Researcher: The target is a threonyl/alanyl tRNA synthetase SAD domain-containing protein from Bacteroidales: METNSKFQDEAIAPMHTAEHILNQTMVRLFGCPRSTNAHIERKKSKVNYELAEAPTPEQIERIGQMVNDVIRADMPVTARMTPVDQLPESVSLSRLPDQQVREVRLVYVGNYDVCACIGAHVAHTAQLGAFRITSTSYADGQFRIVFRLDLP

The starting design is a 72-residue minibinder: PSEEEFEKLYRKVWERLQERSGIEFSGYVLQMIKEMTVEEFKEFLEEPTFSGLTEEDKEELIEMLRKVKELQ

Here is the predicted structure of the unmutated complex.
């Protein structure tokens, strides 16, 4: 069933795509780094973000609104190998390897997000249904979001 | 090792992968590494996006993961 790679777990694809949308939403709303601490599962996922202050309830509501706006826009989600000399500015390379890396796999969520990624995604954002934050917490500069998708 | 200590060990593998490949990945890729067997990780490093890794880089990364897995 995995047509491109054995590392393309289709069961996780909706949540994995939601992670990308949420990451970009957090970057846009707070200017924080994308999450490096995530637990992505089919039914419920958890992600952490580095924030200097706890978000307000209004900001948390705004996160959900922004993610759901992307879902409702039904944006195409595509992956392609991109030459390193054509990488978007938002895609960081800390350094070029000595072996002259030629291409990087980039995953695009419409014009909303792009990042280097391996793994399965949905083909269109409306396939995520509805994004729902079920709980949040904040401690020691770490903001944690627990969320579900109400799939169509 | 504690759950926190294992997290640090897996992060070292993930950070080294990013350093040697030159690519920054999301936390989901770290999660994938934690869930892979060493054999699966070996195959993972053959994905086209890792074509810039030398064979020496791959051997180092594989050995790093093997050591973490042996502690579990």
């Amino acid at each position: 069933m995995e047509t491109n790679s054995k590392f393309q777990d289709e069961a996780i694809a909706p949540m994995h795509t939601a992670e990308h949308i949420l990451n970009q939403t957090m970057v846009r709303l707070f200017g924080c780094p994308r999450s490096t601490n995530a637990h992505i599962e089919r039914k419920k996922s958890k992600v952490n973000y580095e924030l200097a202050e706890a978000p307000t309830p209004e900001q948390i509501e705004r996160i959900g609104q922004m993610v759901n706006d992307v879902i409702r826009a039904d944006m195409p989600v595509t992956a392609r190998m991109t030459p390193v000399d054509q990488l978007p500015e938002s895609v960081s390379l800390s350094r070029l390897p000595d072996q002259q890396v030629r291409e990087v796999r980039l995953v695009y969520v419409g014009n909303y997000d792009v990042c280097a990624c391996i793994g399965a995604h949905v083909a269109h954002t409306a396939q995520l249904g509805a994004f729902r934050i079920t709980s949040t917490s904040y401690a020691d500069g770490q903001f944690r979001i627990v969320f579900r998708l109400d799939l169509p | 090792p504690s759950e926190e200590e294992f997290e640090k060990l897996y992060r070292k593998v993930w950070e080294r992968l990013q350093e040697r490949s030159g690519i920054e990945f999301s936390g989901y890729v770290l999660q994938m590494i934690k869930e892979m067997t060493v054999e699966e990780f070996k195959e993972f490093l053959e994905e086209p996006t890792f074509s810039g890794l030398t064979e020496e880089d791959k051997e180092e990364l594989i050995e790093m993961l093997r050591k973490v897995k042996e502690l579990q």

How do they meet?

Modeller: The binder's second helix sets Y28 against target H16 and I40, while binder G27 pairs backbones with target S35. From the first helix, R11 hydrogen-bonds to target T36. Binder M32, M36 and F44 gather around target F7, and the loop after the third helix covers target I118. All structures and outcomes here are computed, not measured.

Researcher: What do the mutations E40M and T49M do?

Modeller: The pair ranks better and becomes the current lead. In the third helix, E40 only grazes target F7, whereas M40 rests against target K6. Loop residue 49 trades a hydrogen bond to the target's R105 backbone for packing on R105, keeping target I118. Binder E47 also gains target T3 and N4. Either methionine could be responsible.

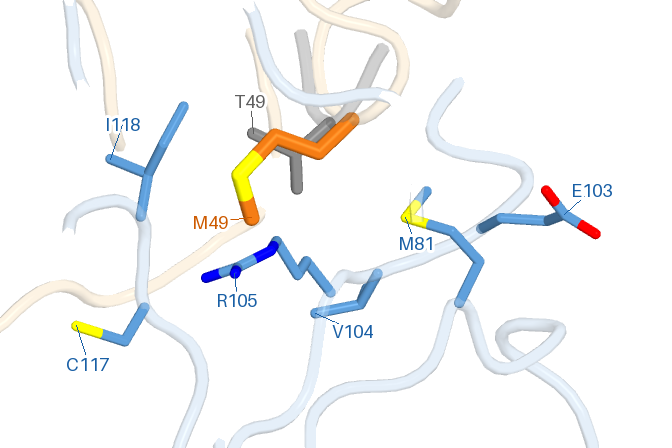
T49M near target R105 and I118, with the old side chain gray, the new one orange and target residues blue. Dashes in these pictures mark polar contacts in a single prediction; only those that persist from model to model count as bonds in the text.

Researcher: And S26R with Y28R?

Modeller: That ranks far worse, with no reliable placement on the target. Loop residue S26 has only glancing contacts, but Y28 lies against target H16 and I40, where a flexible, charged arginine is probably a poor substitute for a ring.

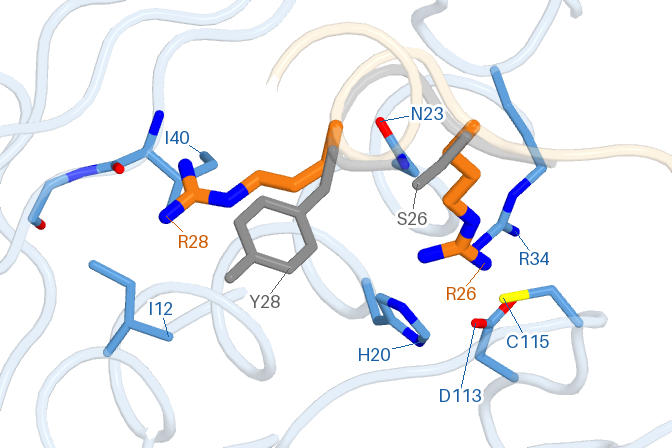
S26R and Y28R, laid onto the earlier design's pose, near target N23, R34 and I40.

Researcher: What about G22K and G52P, both in loops?

Modeller: They are predicted to weaken binding greatly. Both new side chains reach target R102, but G22's backbone hydrogen bond with target S94 disappears. The loops may need conformations that glycine adopts more easily.

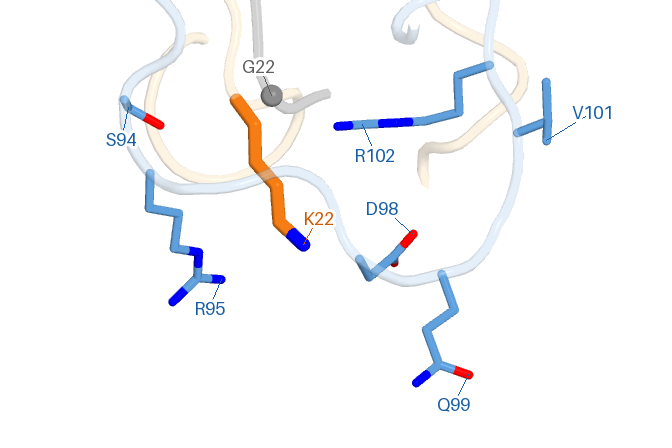
G22K near target S94 and R102.

Researcher: How do Y28G, Q31M, E47K and P48V fare?

Modeller: Together they rank far lower, and no dependable pose emerges. Glycine removes Y28's ring, and methionine cannot reproduce Q31's hydrogen bond to the target's I40 backbone. In the loop, E47K reverses a charge beside target N4, while P48 has little contact to lose. The blame cannot be apportioned.

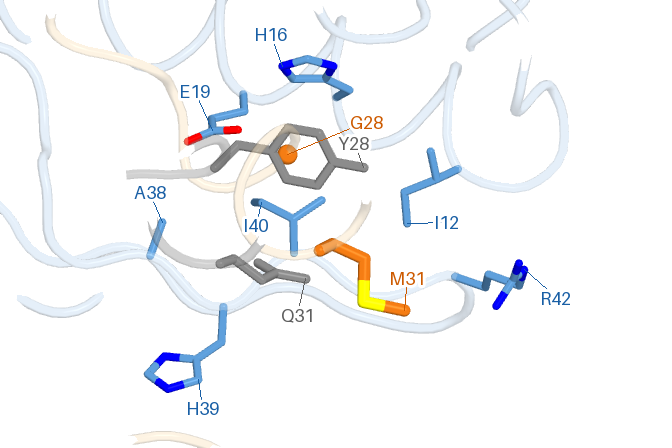
Y28G and Q31M near target H16, H39 and I40.

Researcher: Suppose the mutations are R11S and E47Q.

Modeller: The modelled interface deteriorates sharply. Serine, much shorter than arginine, loses the hydrogen bond to the target's T36 backbone. Q47 keeps target F7 but lets go of target T3, N4 and I118. Binder G27 also loses its pairing with target S35.

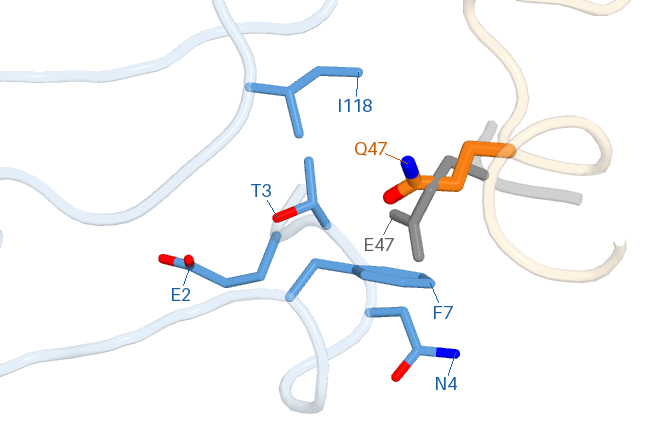
E47Q near target T3, N4 and F7.

Researcher: What happens with R20T and G27Y?

Modeller: The design ranks far worse and cannot be placed with confidence. R20, in the first helix, merely brushes target L96. G27 sits backbone to backbone with target S35, so a bulky ring there seems the likelier problem.

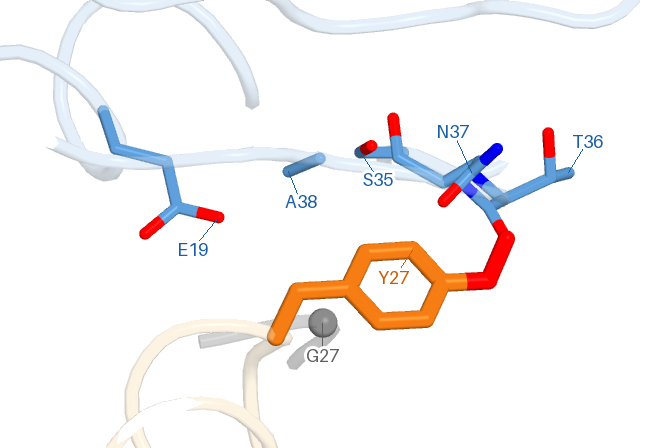
G27Y near target E19, S35 and T36.

Researcher: And R20K with E47Y?

Modeller: This pair is predicted to destabilize the complex severely. K20's backbone hydrogen-bonds to target R95. Y47 lies against target R105 and I118, abandoning target T3, F7 and the hydrogen bond to N4. The added contacts apparently cannot replace glutamate's hold on that loop.

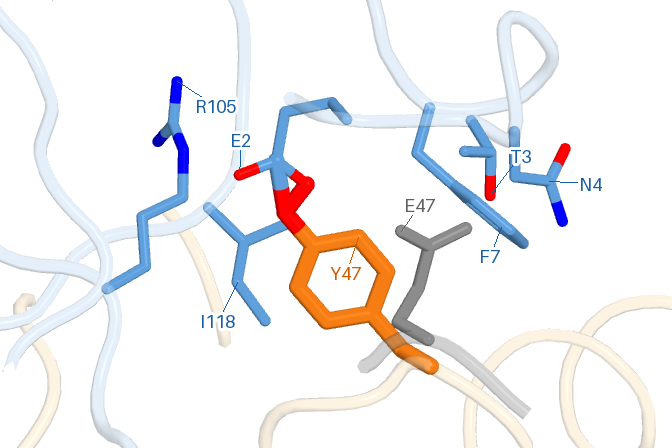
E47Y near target N4, R105 and I118.

Researcher: How about R11L, E19Q, E24A and Y28W?

Modeller: They rank much lower, leaving the pose uncertain. Binder E19 and E24 hardly engage the target beforehand. Leucine cannot make R11's hydrogen bond to target T36, and tryptophan may be too large for Y28's place beside target H16 and I40.

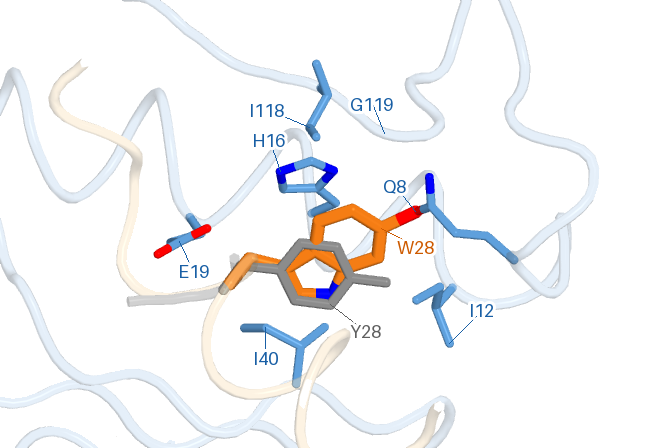
Y28W near target I12, H16 and I40.

Researcher: What comes of R11K and E43Q?

Modeller: Predicted binding weakens substantially. Lysine keeps the charge but loses the hydrogen bond to target T36. In the third helix, neutral Q43 turns a salt bridge with target K6 into a hydrogen bond, and binder E47 releases target T3 and N4. Chemically similar residues need not preserve contacts.

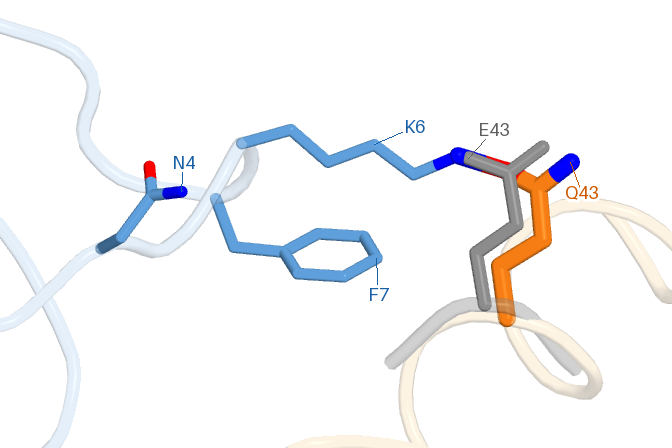
E43Q near target N4, K6 and F7.

Researcher: And a trial of M32W with M49G?

Modeller: It ranks far worse, without a trustworthy bound arrangement. In the current lead, M32 reaches from the second helix to target F7 and I118, and M49 covers target R105 and I118. Tryptophan may crowd this patch, while glycine removes a side chain from it.

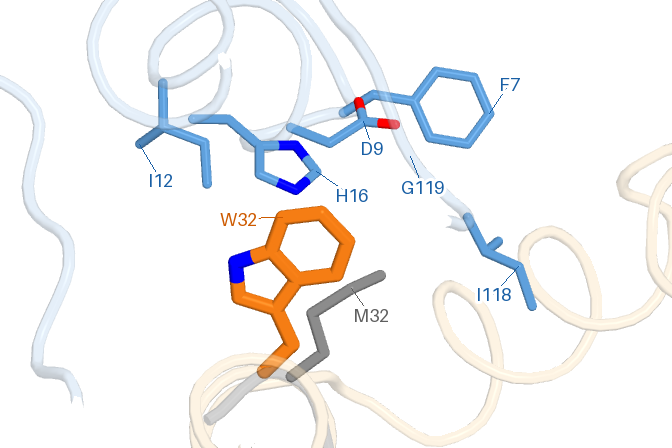
M32W near target F7 and I118.

Researcher: What do E19D, I23P, E24Y and M49F give?

Modeller: The combination ranks worse. D19 stays peripheral, loop residue P23 keeps target V104 but loses V101, and F49 retains methionine's partners. Y24 spreads over target V104, R105 and A116 through I118, hydrogen-bonding to the R105 backbone. However, binder G27 and E47 lose their hydrogen bonds to target S35 and N4, which may outweigh the new packing.

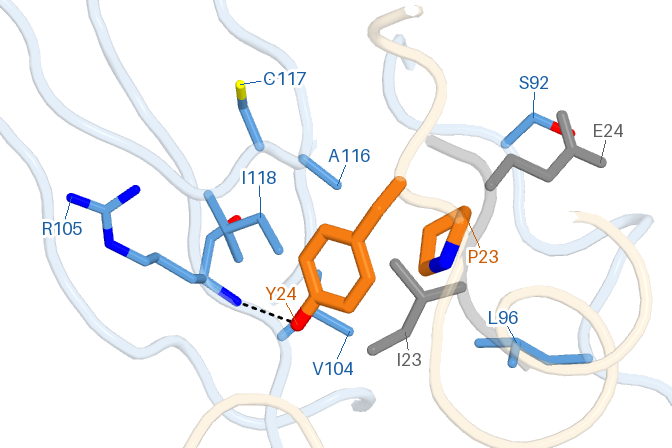
E24Y and I23P near target V104, R105 and I118.

Researcher: What about Q18P, E24D, M40K and E47K?

Modeller: These are predicted to destabilize the complex greatly, and the pose is unresolved. Q18 and E24 have little contact to lose, but proline could disrupt the first helix. Both lysines bring positive charge toward the target loop carrying K6, possibly repelling it.

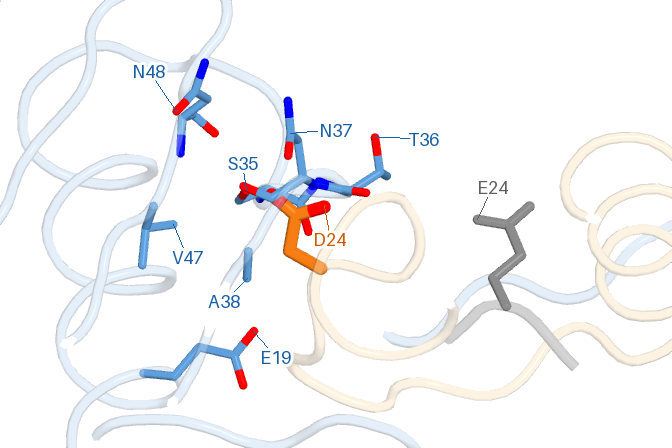
E24D, laid onto the earlier design's pose, near target S35, T36 and N37.

Researcher: How do V29I and M40D compare?

Modeller: The modelled interface improves, making this the current lead. In the second helix, isoleucine's extra carbon turns a glancing contact with target I118 into packing. D40 replaces packing against target K6 with a salt bridge, and binder F50 regains target I118. Both mutations look complementary, though their effects cannot be separated.

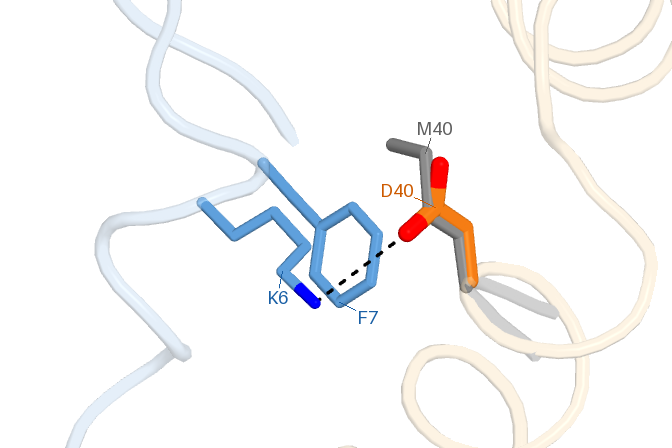
M40D near target K6 and F7.

Researcher: From there, what do R11V and D40Y do?

Modeller: They rank far lower. V11 has no lasting target contact, forfeiting arginine's hydrogen bonds to target T36. Y40 lies against target K6 and F7 and bonds to the K6 backbone, but the salt bridge is gone. The lost polar contacts probably matter more than the ring's packing.

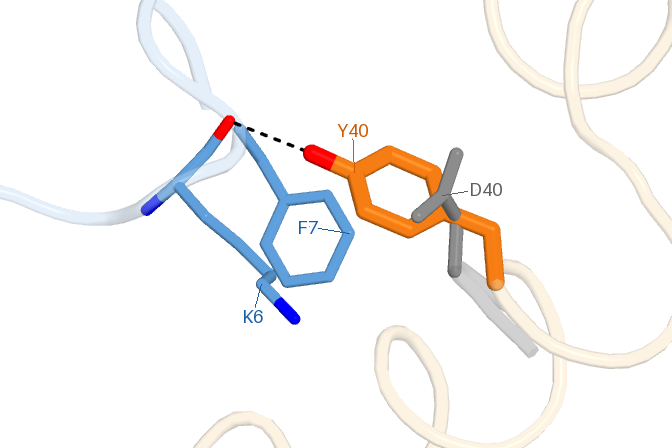
D40Y near target K6 and F7.

Researcher: And S21M with E24K?

Modeller: The ranking is essentially unchanged, so the current lead stays. Position 21, in the first helix, still only skims target V101. K24 leaves target S94 for V91, S92 and L93, pairing backbones with V91. Meanwhile binder G27 loses its bond to target S35 and M49 leaves target I118, so gains and losses may cancel.

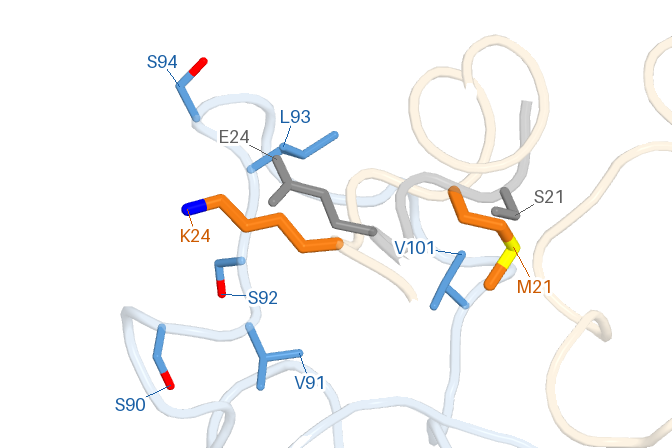
E24K and S21M near target V91, S92, L93 and V101.

Researcher: What is the effect of E24Q and G27N?

Modeller: The modelled interface deteriorates badly. Q24 gives up packing on target S94. N27 contacts target T36 through A38 and hydrogen-bonds to target E19 and A38, but loses the backbone pairing with target S35. A side chain here plausibly prevents glycine's close approach.

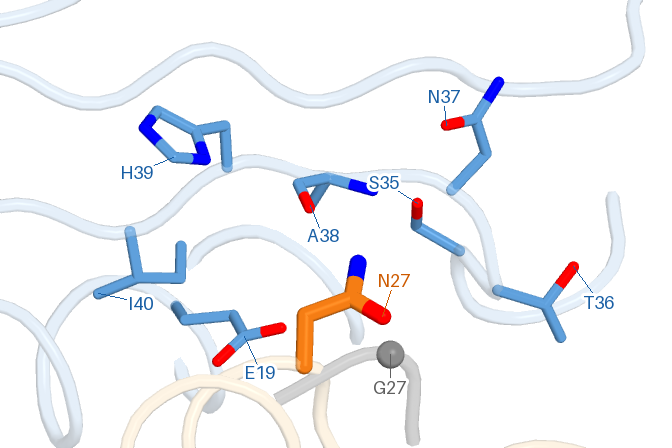
G27N near target E19, S35 and A38.

Researcher: How about R20L, G27S, M49A and E56K?

Modeller: That set ranks far worse and yields no credible pose. Leucine removes R20's like-charge encounter with target R95, and E56, in the fourth helix, has no stable partner to lose. More likely culprits are serine intruding beside target S35 and alanine being too short for M49's contacts with target V104, R105 and I118.

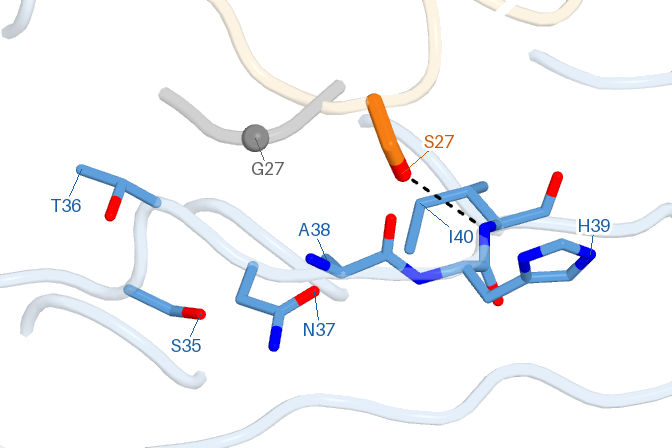
G27S near target S35, T36 and N37.

Researcher: And W14F, S21T, E24N and S26Q?

Modeller: They are predicted to strengthen binding, and become the current lead. F14, in the first helix, keeps an aromatic ring on target T36, while T21 and N24 make only faint contact. Q26 reaches farther than serine, hydrogen-bonding to target N23 and R34 and resting against N23 and C115. The backbones of binder G27 and Y28 also gain hydrogen bonds to target E19. Q26 is the likeliest contributor, though no trial isolates it.

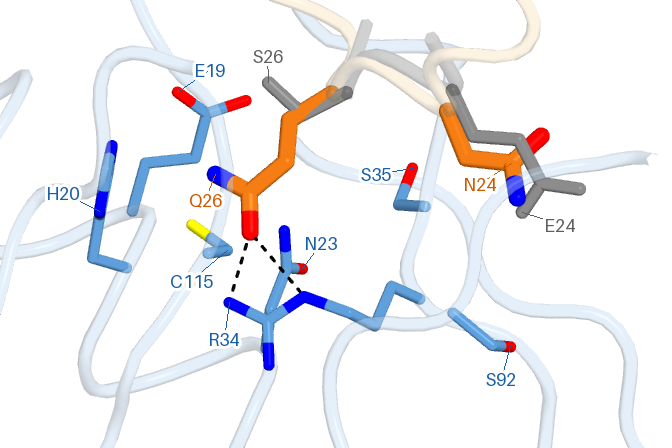
S26Q and E24N near target N23, R34, S92 and C115.

Researcher: Which design is best overall?

Modeller: That one ranks far better than the start, with a confidently predicted interface. It carries W14F, S21T, E24N, S26Q, V29I, E40D (by way of methionine) and T49M: PSEEEFEKLYRKVFERLQERTGINFQGYILQMIKEMTVEDFKEFLEEPMFSGLTEEDKEELIEMLRKVKELQ

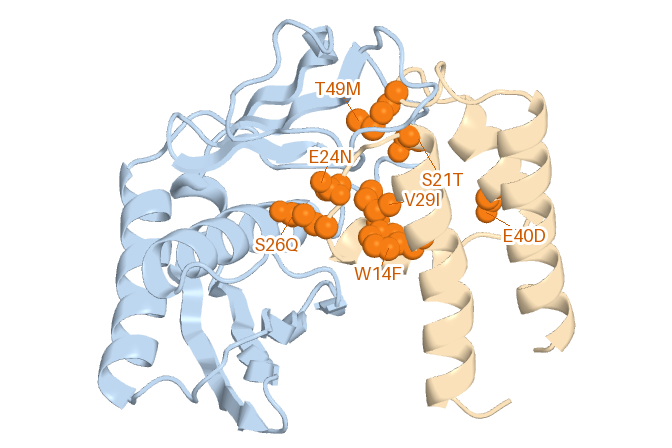
The final complex, with the target pale blue, the binder pale orange and side chains that differ from the start as orange spheres.

Researcher: So what does this target want from a binder?

Modeller: The predictions favor a close polar fit beside a hydrophobic patch, although grouped mutations make each preference an inference. On the polar side, they favor arginine at binder position 11 for target T36, glutamine at 26 for target N23 and R34, and glycine at 27 against target S35. Tyrosine at 28 and glutamine at 31 hold target I40.

Around target F7 and I118, they favor nonpolar side chains: binder I29, M32, M36, F44, M49 and F50. Acidic D40 and E43 pair with target K6, with glutamate retained nearby at 47. Geometry probably matters alongside charge, since the original E40 makes no such bridge.

They disfavor adding a side chain at 27, replacing R11, Y28 or E47, putting lysines near target K6, and changing glycines 22 and 52 together. Extra packing tends not to help when it costs established hydrogen bonds to the target's backbone.